Target, a histidine phosphatase family protein from Leptospira: MKNEIANETFNHGNVVYVFRHGETDWNLRGKLQGHLENSITKNGIEQAKALIPILKNAKVNLLLSSDLRRAKETSEIVADALGVPILFDSGLREVDLGEGQGKLISEVDSLFGESFWKRWNDHDPIYDSFRFPGGESKLEIDERIHSTLMKRIEMFSDRTVALCTHGYVMTRMYKMFKPEIQRIPHIQNGECIRFQTEEFLRRERSLEKNNT
Starting binder, which serves as the working design at the outset: MSRTEKLYEALTTAEEVAEEVEKELSKMERSPLTDEIREDVEEVLENADEMSEEEVREKLLDLLEDAFSMKDLI

The predicted pose of the binder on its target:
Amino acid sequence: MKNEIANETFNHGNVVYVFRHGETDWNLRGKLQGHLENSITKNGIEQAKALIPILKNAKVNLLLSSDLRRAKETSEIVADALGVPILFDSGLREVDLGEGQGKLISEVDSLFGESFWKRWNDHDPIYDSFRFPGGESKLEIDERIHSTLMKRIEMFSDRTVALCTHGYVMTRMYKMFKPEIQRIPHIQNGECIRFQTEEFLRRERSLEKNNT
Amino acid sequence: MSRTEKLYEALTTAEEVAEEVEKELSKMERSPLTDEIREDVEEVLENADEMSEEEVREKLLDLLEDAFSMKDLI
């Protein structure tokens, strides 16, 4: 009878497959990228290829991607193999690290102050206004990511979307949308994590409630 | 679940976490930052008598997160 078909249809659009771009030389050297441009390595290409069977099995039919080169290169490999369109959105860019961009992680404390790198990586909300000089604060990237996802929310309801973005973006997405996770994981290059669109909407409803 | 989430669930003892910290650091070129994490691991283990086993494990997990953060986050 027809009722069984109705039960299956809308659950396909409830999941977004979020993945980090493939490895770059600066990832290997511990060099901060932010909005600076760098290309994926040979290993980064293989990481992108490893996503193809996962995303094909998930029946992904649209890619949404950061417009930074390393994300474009990764998402184009995937989209070409799947035969699906890509939309690029600068709202999915890595955090703007301001004066930290191009610096080695090992230099950060000497350049910006003792324990700067530890405070940057500390997820306690007391550091939410923390930023590299001239860059985005943690709260500013949260707002940018959230706004970008809400702008696209109707797209997620009738498609199976894969989303290509960056390490710190995914760290903040964990913090915003998976609050039950006590220890936010390190997301490796080419790693894919499932988010549910309800996780985005739940946060949006929580923010609206606090404003009223 | 991410690879790191699965790893955290699998590392149930302080000794296991300390071994994983060293495994992760050995993937990197030695530097003052990797030396600092090794020193912090030693300090946690030296003070273990003053803490519960769970507290020791949690402090070592903080150091494992530090090791991950030094490799390539941004």

Every structure and every binding outcome described here is computed; nothing has been measured.

The first variant carries D62G, in the binder's helix 4. Relative to the working design, D62G is predicted to bind worse. Asp62 forms a salt bridge with the target's Arg183; the glycine that replaces it has no reliably modelled contact. Glycine has no side chain and so no charge to offer the arginine, which may account for the decline. The edit is set aside.

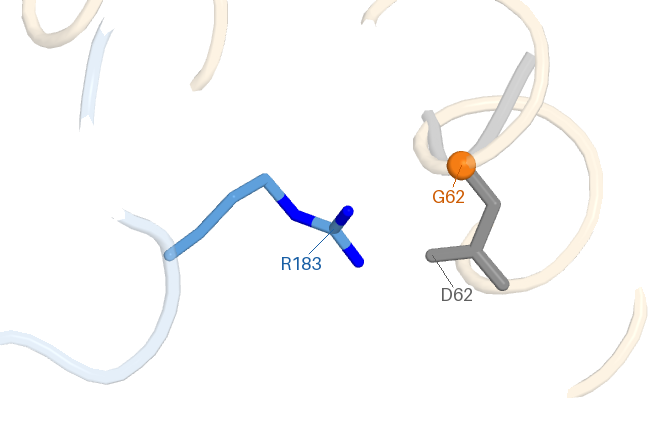
D62G beside the target's Arg183, with the old side chain in gray, the new residue in orange and the target in blue. Only one of the repeated predictions is pictured each time, with dashes for its possible hydrogen bonds; only those that persist from model to model count as bonds in the text.

The next variant is S2G, in the loop at the start of the binder. According to the prediction, it binds the target worse than the working design. Ser2 rests against the target's Pro185, whereas the model cannot place Gly2 against the target with any certainty. Losing even a small side chain probably costs some contact with the proline. Ser2 stays.

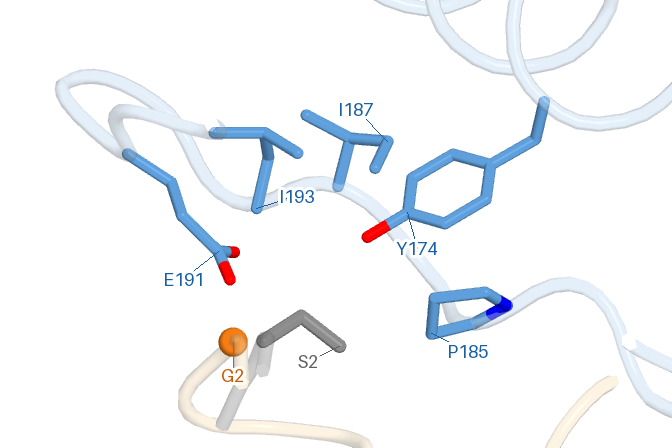
S2G near the target's Tyr174, Pro185, Ile187, Glu191 and Ile193.

K71A falls near the end of helix 4. The variant's predicted affinity is about the same as the working design's. Lys71 only grazes the target's Asn27 and Gly30, and Ala71 only grazes His186. Nearby, the binder's Leu73 gains packing on Ile105 while Ile74 loses its contact with Leu32. The lysine probably contributes little here, since removing its charge and length changes so little. The working design keeps Lys71.

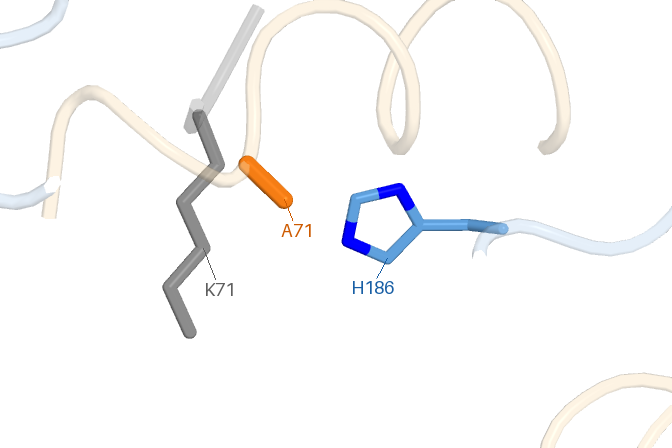
K71A near the target's His186.

L73P changes the loop that follows helix 4. The prediction is an improvement over the working design. Leu73 brushes several target residues without settling on any. Pro73 packs on Asn27, Gly30, Lys31, Leu32 and Ile105, and its backbone hydrogen-bonds to Asn27. Elsewhere the binder's Thr4 and Asp72 gain packing on His186, although Ser69 loses a hydrogen bond to Trp117 and Asp72 a backbone hydrogen bond to Arg20. A compact, nonpolar residue seems to suit this part of the target. L73P is carried forward.

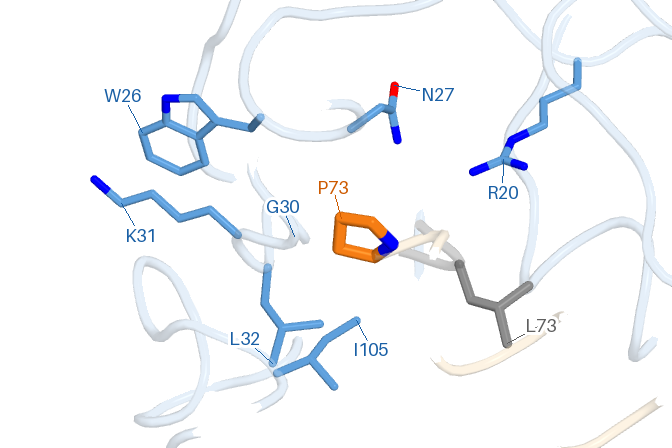
L73P among the target's Arg20, Trp26, Asn27, Gly30, Lys31, Leu32 and Ile105.

Three edits come together in the next variant: S2E, E58Q and P73K. Relative to the working design, it is predicted to bind far worse. Before the change, Ser2 packs on the target's Pro185, Glu58 in helix 4 holds Arg183 through a salt bridge and a backbone hydrogen bond, and Pro73 has the loop contacts just described. Afterwards, none of the three new residues has a dependable modelled contact. Losing so much at once fits the size of the drop, but the comparison cannot say which edit matters most. None is kept.

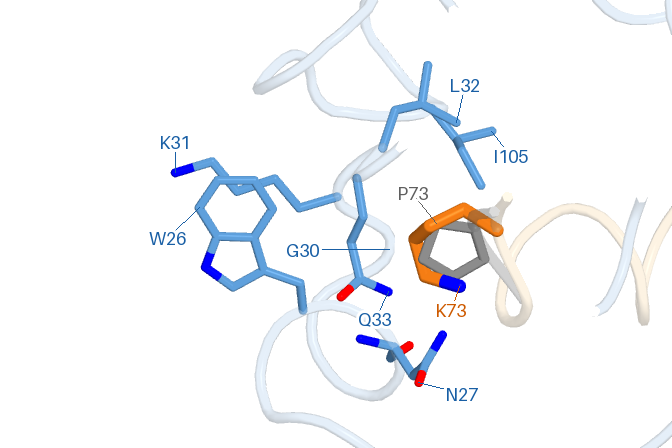
P73K among the target's Trp26, Asn27, Gly30, Lys31, Leu32, Gln33 and Ile105.

D66L is in helix 4. According to the prediction, this variant binds the target better than the working design. Asp66 makes only slight contact with the target's Lys118, while Leu66 packs on it. The binder's Ser69 also regains its hydrogen bond to Trp117 and packs there. Leucine gives up a charge that could attract the lysine, but its larger nonpolar side chain probably finds more surface to cover. D66L joins the working design.

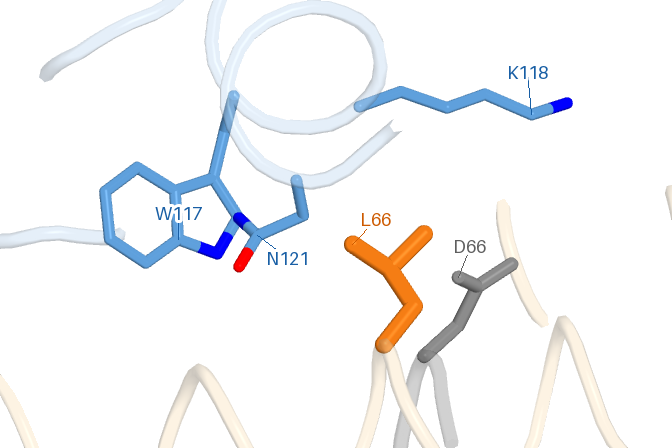
D66L near the target's Trp117, Lys118 and Asn121.

S2N returns to the opening loop. The variant's predicted affinity is maintained, at about the level of the working design. Ser2 packs on the target's Pro185; Asn2 does too, and adds packing on Glu191, a hydrogen bond to Glu191 and another to the backbone of His186. In exchange, the binder's Arg3 loses its hydrogen bond to Gln188 and its backbone hydrogen bond to Glu191, and Asp72 loses one to Asn27. The new polar contacts may simply offset the old ones. Ser2 remains.

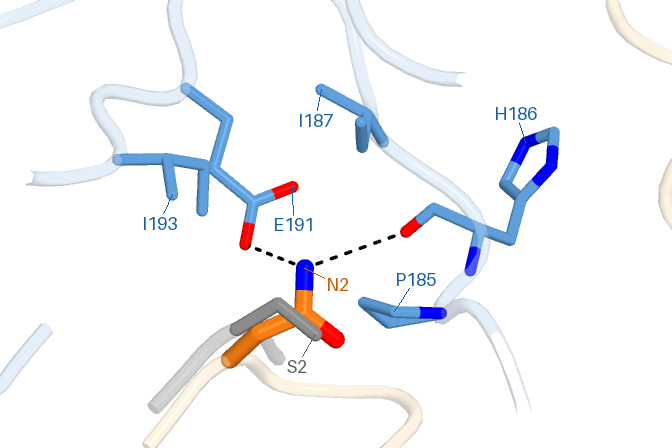
S2N near the target's Pro185, His186, Ile187, Glu191 and Ile193.

The next variant combines E58W, P73H and I74D. The prediction is a steep decline from the working design. Glu58 and Pro73 hold the contacts already described, with Pro73's backbone now also hydrogen-bonded to Arg20. Ile74, in the closing loop, packs on the target's Glu94, Leu97, Trp120 and Tyr168, and pairs backbone to backbone with Gln33 and Gly34. None of the replacements has a reliable modelled contact. Aspartate puts a charge where isoleucine meets largely nonpolar side chains, which may contribute, but the three effects cannot be separated. All three edits are dropped.

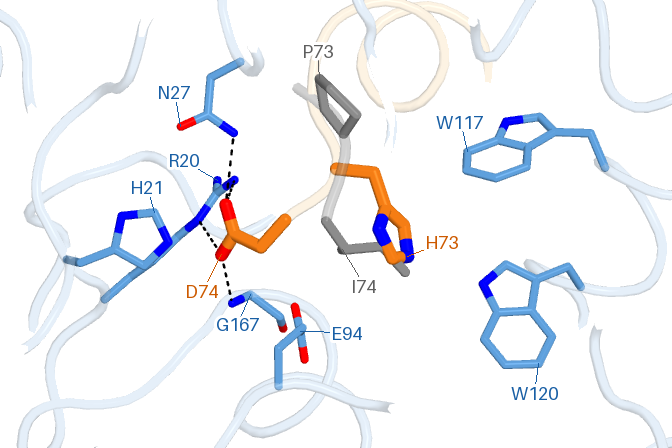
I74D and P73H among the target's Arg20, His21, Asn27, Glu94, Trp117, Trp120 and Gly167.

E58N tests helix 4 with a single edit. Relative to the working design, it is predicted to bind about the same. Glu58 has both a salt bridge and a backbone hydrogen bond to the target's Arg183; Asn58 keeps only the backbone bond. The binder's Leu33 gains packing on Ile105. Asparagine is uncharged, so the salt bridge at this position may matter less than it appears to. Glu58 stays.

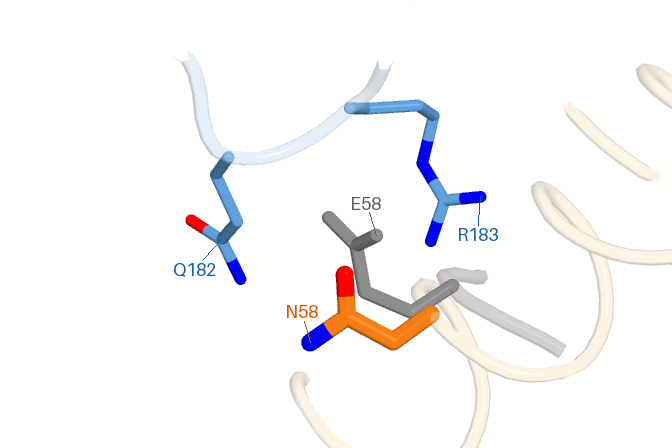
E58N near the target's Gln182 and Arg183.

S69H is also in helix 4. According to the prediction, the variant binds the target better than the working design. Ser69 packs on and hydrogen-bonds to the target's Trp117. His69 leaves that residue, packs instead on Asn121, His123, Ile184 and His186, and hydrogen-bonds to the backbone of Ile184. The binder's Glu65 gives up its salt bridge with Arg183 for a hydrogen bond to the backbone of Ile184, and Met70 gains a backbone hydrogen bond to Trp117. Histidine's larger, aromatic yet polar side chain probably allows this broader contact. S69H is carried forward.

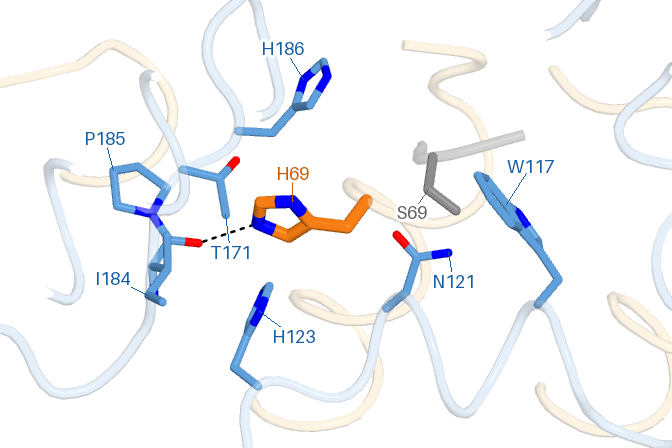
S69H among the target's Trp117, Asn121, His123, Thr171, Ile184, Pro185 and His186.

M70L is one position further along the helix. The variant's predicted affinity decreases. Met70 packs on the target's Trp117 and Asn121 and has a backbone hydrogen bond to Trp117; Leu70 only skims Ile105 and Trp117. Both side chains are nonpolar, so the lost contacts are a likelier cause than any change in polarity. Met70 is retained.

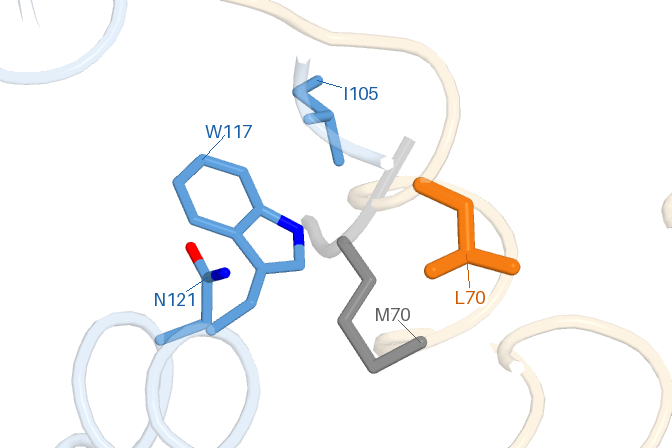
M70L near the target's Ile105, Trp117 and Asn121.

T4L is in helix 1. The prediction is a decline from the working design. Thr4 packs on the target's Pro185 and His186 and hydrogen-bonds to the backbone of His186. Leu4 keeps the packing but loses the hydrogen bond, which its nonpolar side chain cannot make. The binder's Glu5 also loses a hydrogen bond to Tyr174. Thr4 stays.

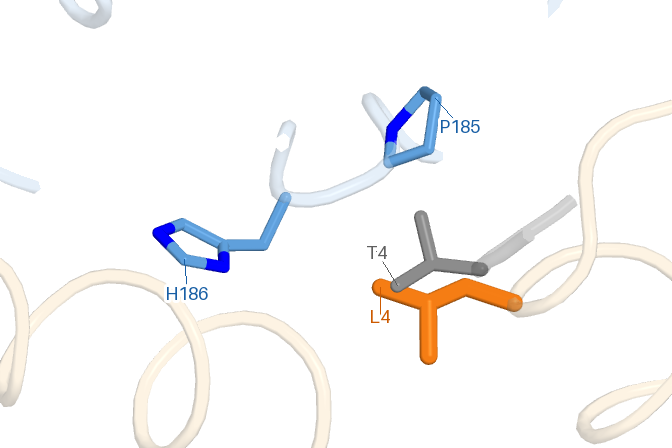
T4L near the target's Pro185 and His186.

R3Y, in helix 1, arrives together with E65N and K71A, both in helix 4. Relative to the working design, this variant is predicted to bind better. Arg3 packs on the target's Gln188 and Glu191; Tyr3 keeps the packing on Gln188 and the backbone hydrogen bond to Glu191. Asn65 preserves what Glu65 does, packing on Arg183 and hydrogen-bonding to the backbone of Ile184. Residue 71 merely grazes Ile105 before and after. With several contacts lost elsewhere, the modelled interface does not explain the gain, and no single edit can claim it. All three are carried forward.

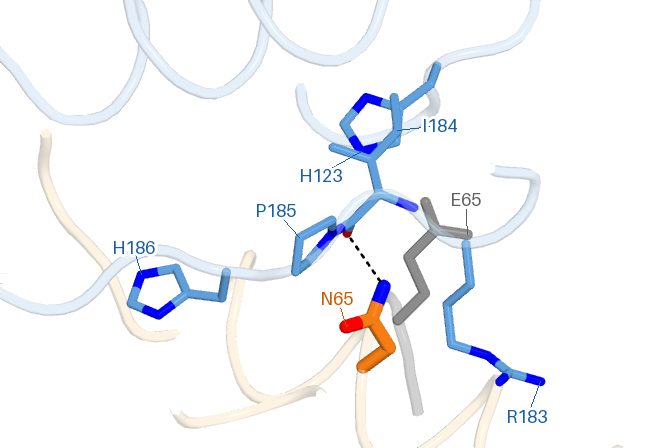
E65N near the target's His123, Arg183, Ile184, Pro185 and His186.

L33Y is in helix 3. According to the prediction, the variant binds the target about as well as the working design. Leu33 packs on the target's Trp117. Tyr33 keeps that contact, adds packing on Ile105 and Asp109, and hydrogen-bonds to Asp109. These extra contacts bring no predicted gain, and the model does not show why. Leu33 remains.

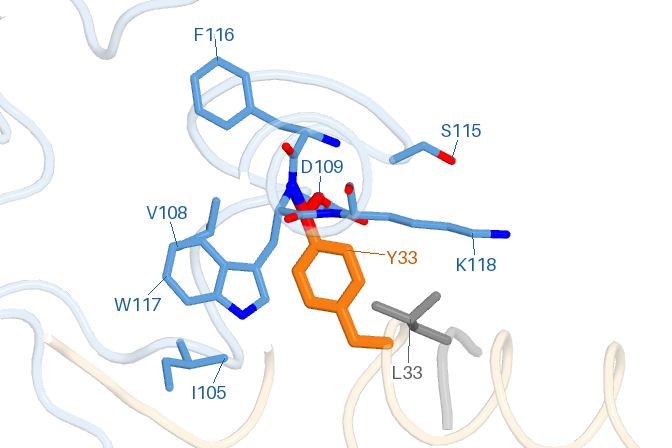
L33Y among the target's Ile105, Val108, Asp109, Ser115, Phe116, Trp117 and Lys118.

The next variant joins E20R, in helix 2, to L33Y and M70L. Its predicted affinity increases over the working design's. Residue 20 has no steady target contact in either form. Tyr33 hydrogen-bonds to the target's Asp109 and to the backbone of Lys118, and packs on both residues and Trp117. Leu70 this time keeps the backbone hydrogen bond to Trp117 and packs on Asn121. Tyrosine's ability to combine packing with hydrogen bonding may help, but the gain belongs to the trio. All three edits enter the working design.

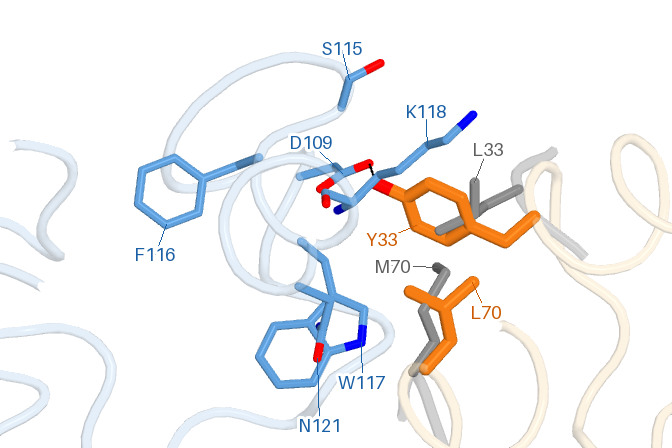
L33Y and M70L among the target's Asp109, Ser115, Phe116, Trp117, Lys118 and Asn121.

Y8R is in helix 1. The prediction is a large decline from the working design. Tyr8 packs on the target's Arg183; Arg8 sets a second positive charge close to it. The binder's Glu58 loses its backbone hydrogen bond to the same arginine, and Thr4 its packing on His186. Repulsion between like charges is a plausible cause. Tyr8 stays.

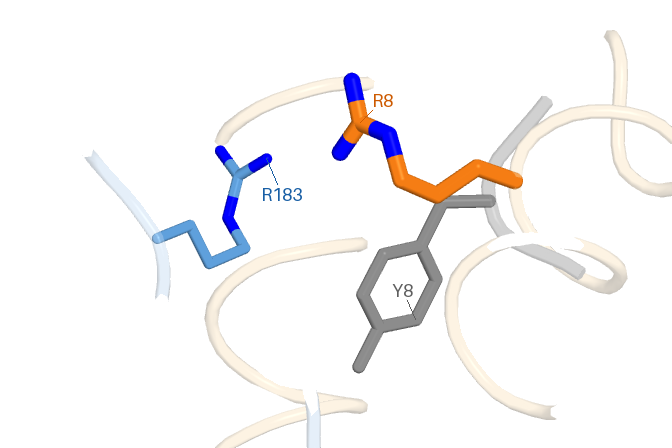
Y8R near the target's Arg183.

E58H, F68W and A71L, all in helix 4, form one variant. Relative to the working design, it is predicted to bind far worse. His58 keeps the backbone hydrogen bond to the target's Arg183 but exchanges the salt bridge for a hydrogen bond. Trp68 still packs on His186, as Phe68 does, and Leu71 only grazes Ile105, as Ala71 does. The binder's Tyr33 loses its contacts with Lys118. These modest changes do not account for so large a drop, nor do they single out one edit. None is kept.

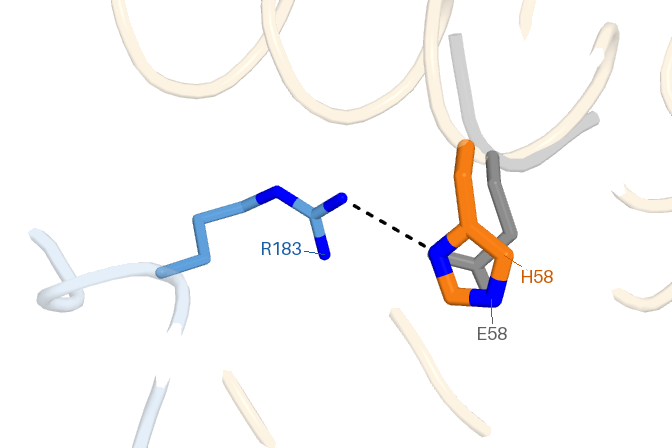
E58H near the target's Arg183.

The best design overall is the variant that added E20R, L33Y and M70L, and it is predicted to bind far better than the starting binder: MSYTEKLYEALTTAEEVAERVEKELSKMERSPYTDEIREDVEEVLENADEMSEEEVREKLLDLLNLAFHLADPI

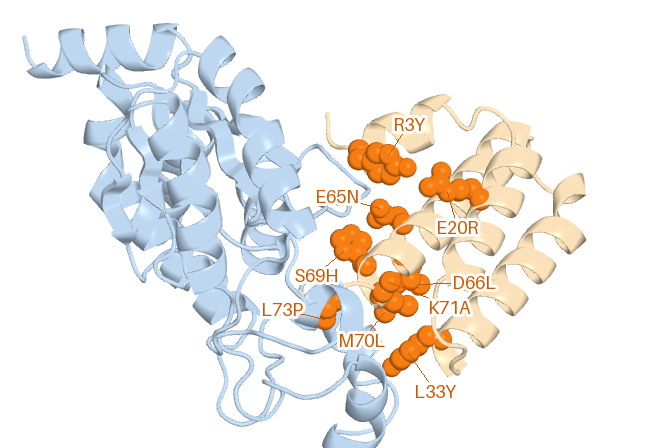
The whole final complex, with the target in pale blue, the binder in pale orange, and the side chains that differ from the start as orange spheres.

For this target, the predictions favor a binder that surrounds Arg183 with suitable partners: an acidic residue at 62 and an aromatic one at 8, where a positive charge is best avoided. Glutamate at 58 is a sound default, though asparagine does about as well alone, and the larger losses there all come in combinations. Near Pro185 and His186, position 2 favors a small polar side chain over glycine, and position 4 one that packs and also hydrogen-bonds, as threonine does.

Along helix 4, leucine at 66 and histidine at 69 are each favored by a single-edit comparison. Position 70 seems to suit a nonpolar side chain, but whether leucine serves as well as methionine may depend on its surroundings. Tyrosine at 33 makes good contacts with Asp109 and Lys118, yet it is neutral alone and favored only in company. The contributions of tyrosine at 3, arginine at 20 and asparagine at 65 remain unresolved, and alanine at 71 looks neutral by itself.

In the closing loop, proline at 73 is favored over leucine, and isoleucine at 74 suits its largely nonpolar surroundings. Polar or charged replacements at these two positions appear only in combinations predicted to be much worse, so avoiding them is prudent rather than proven.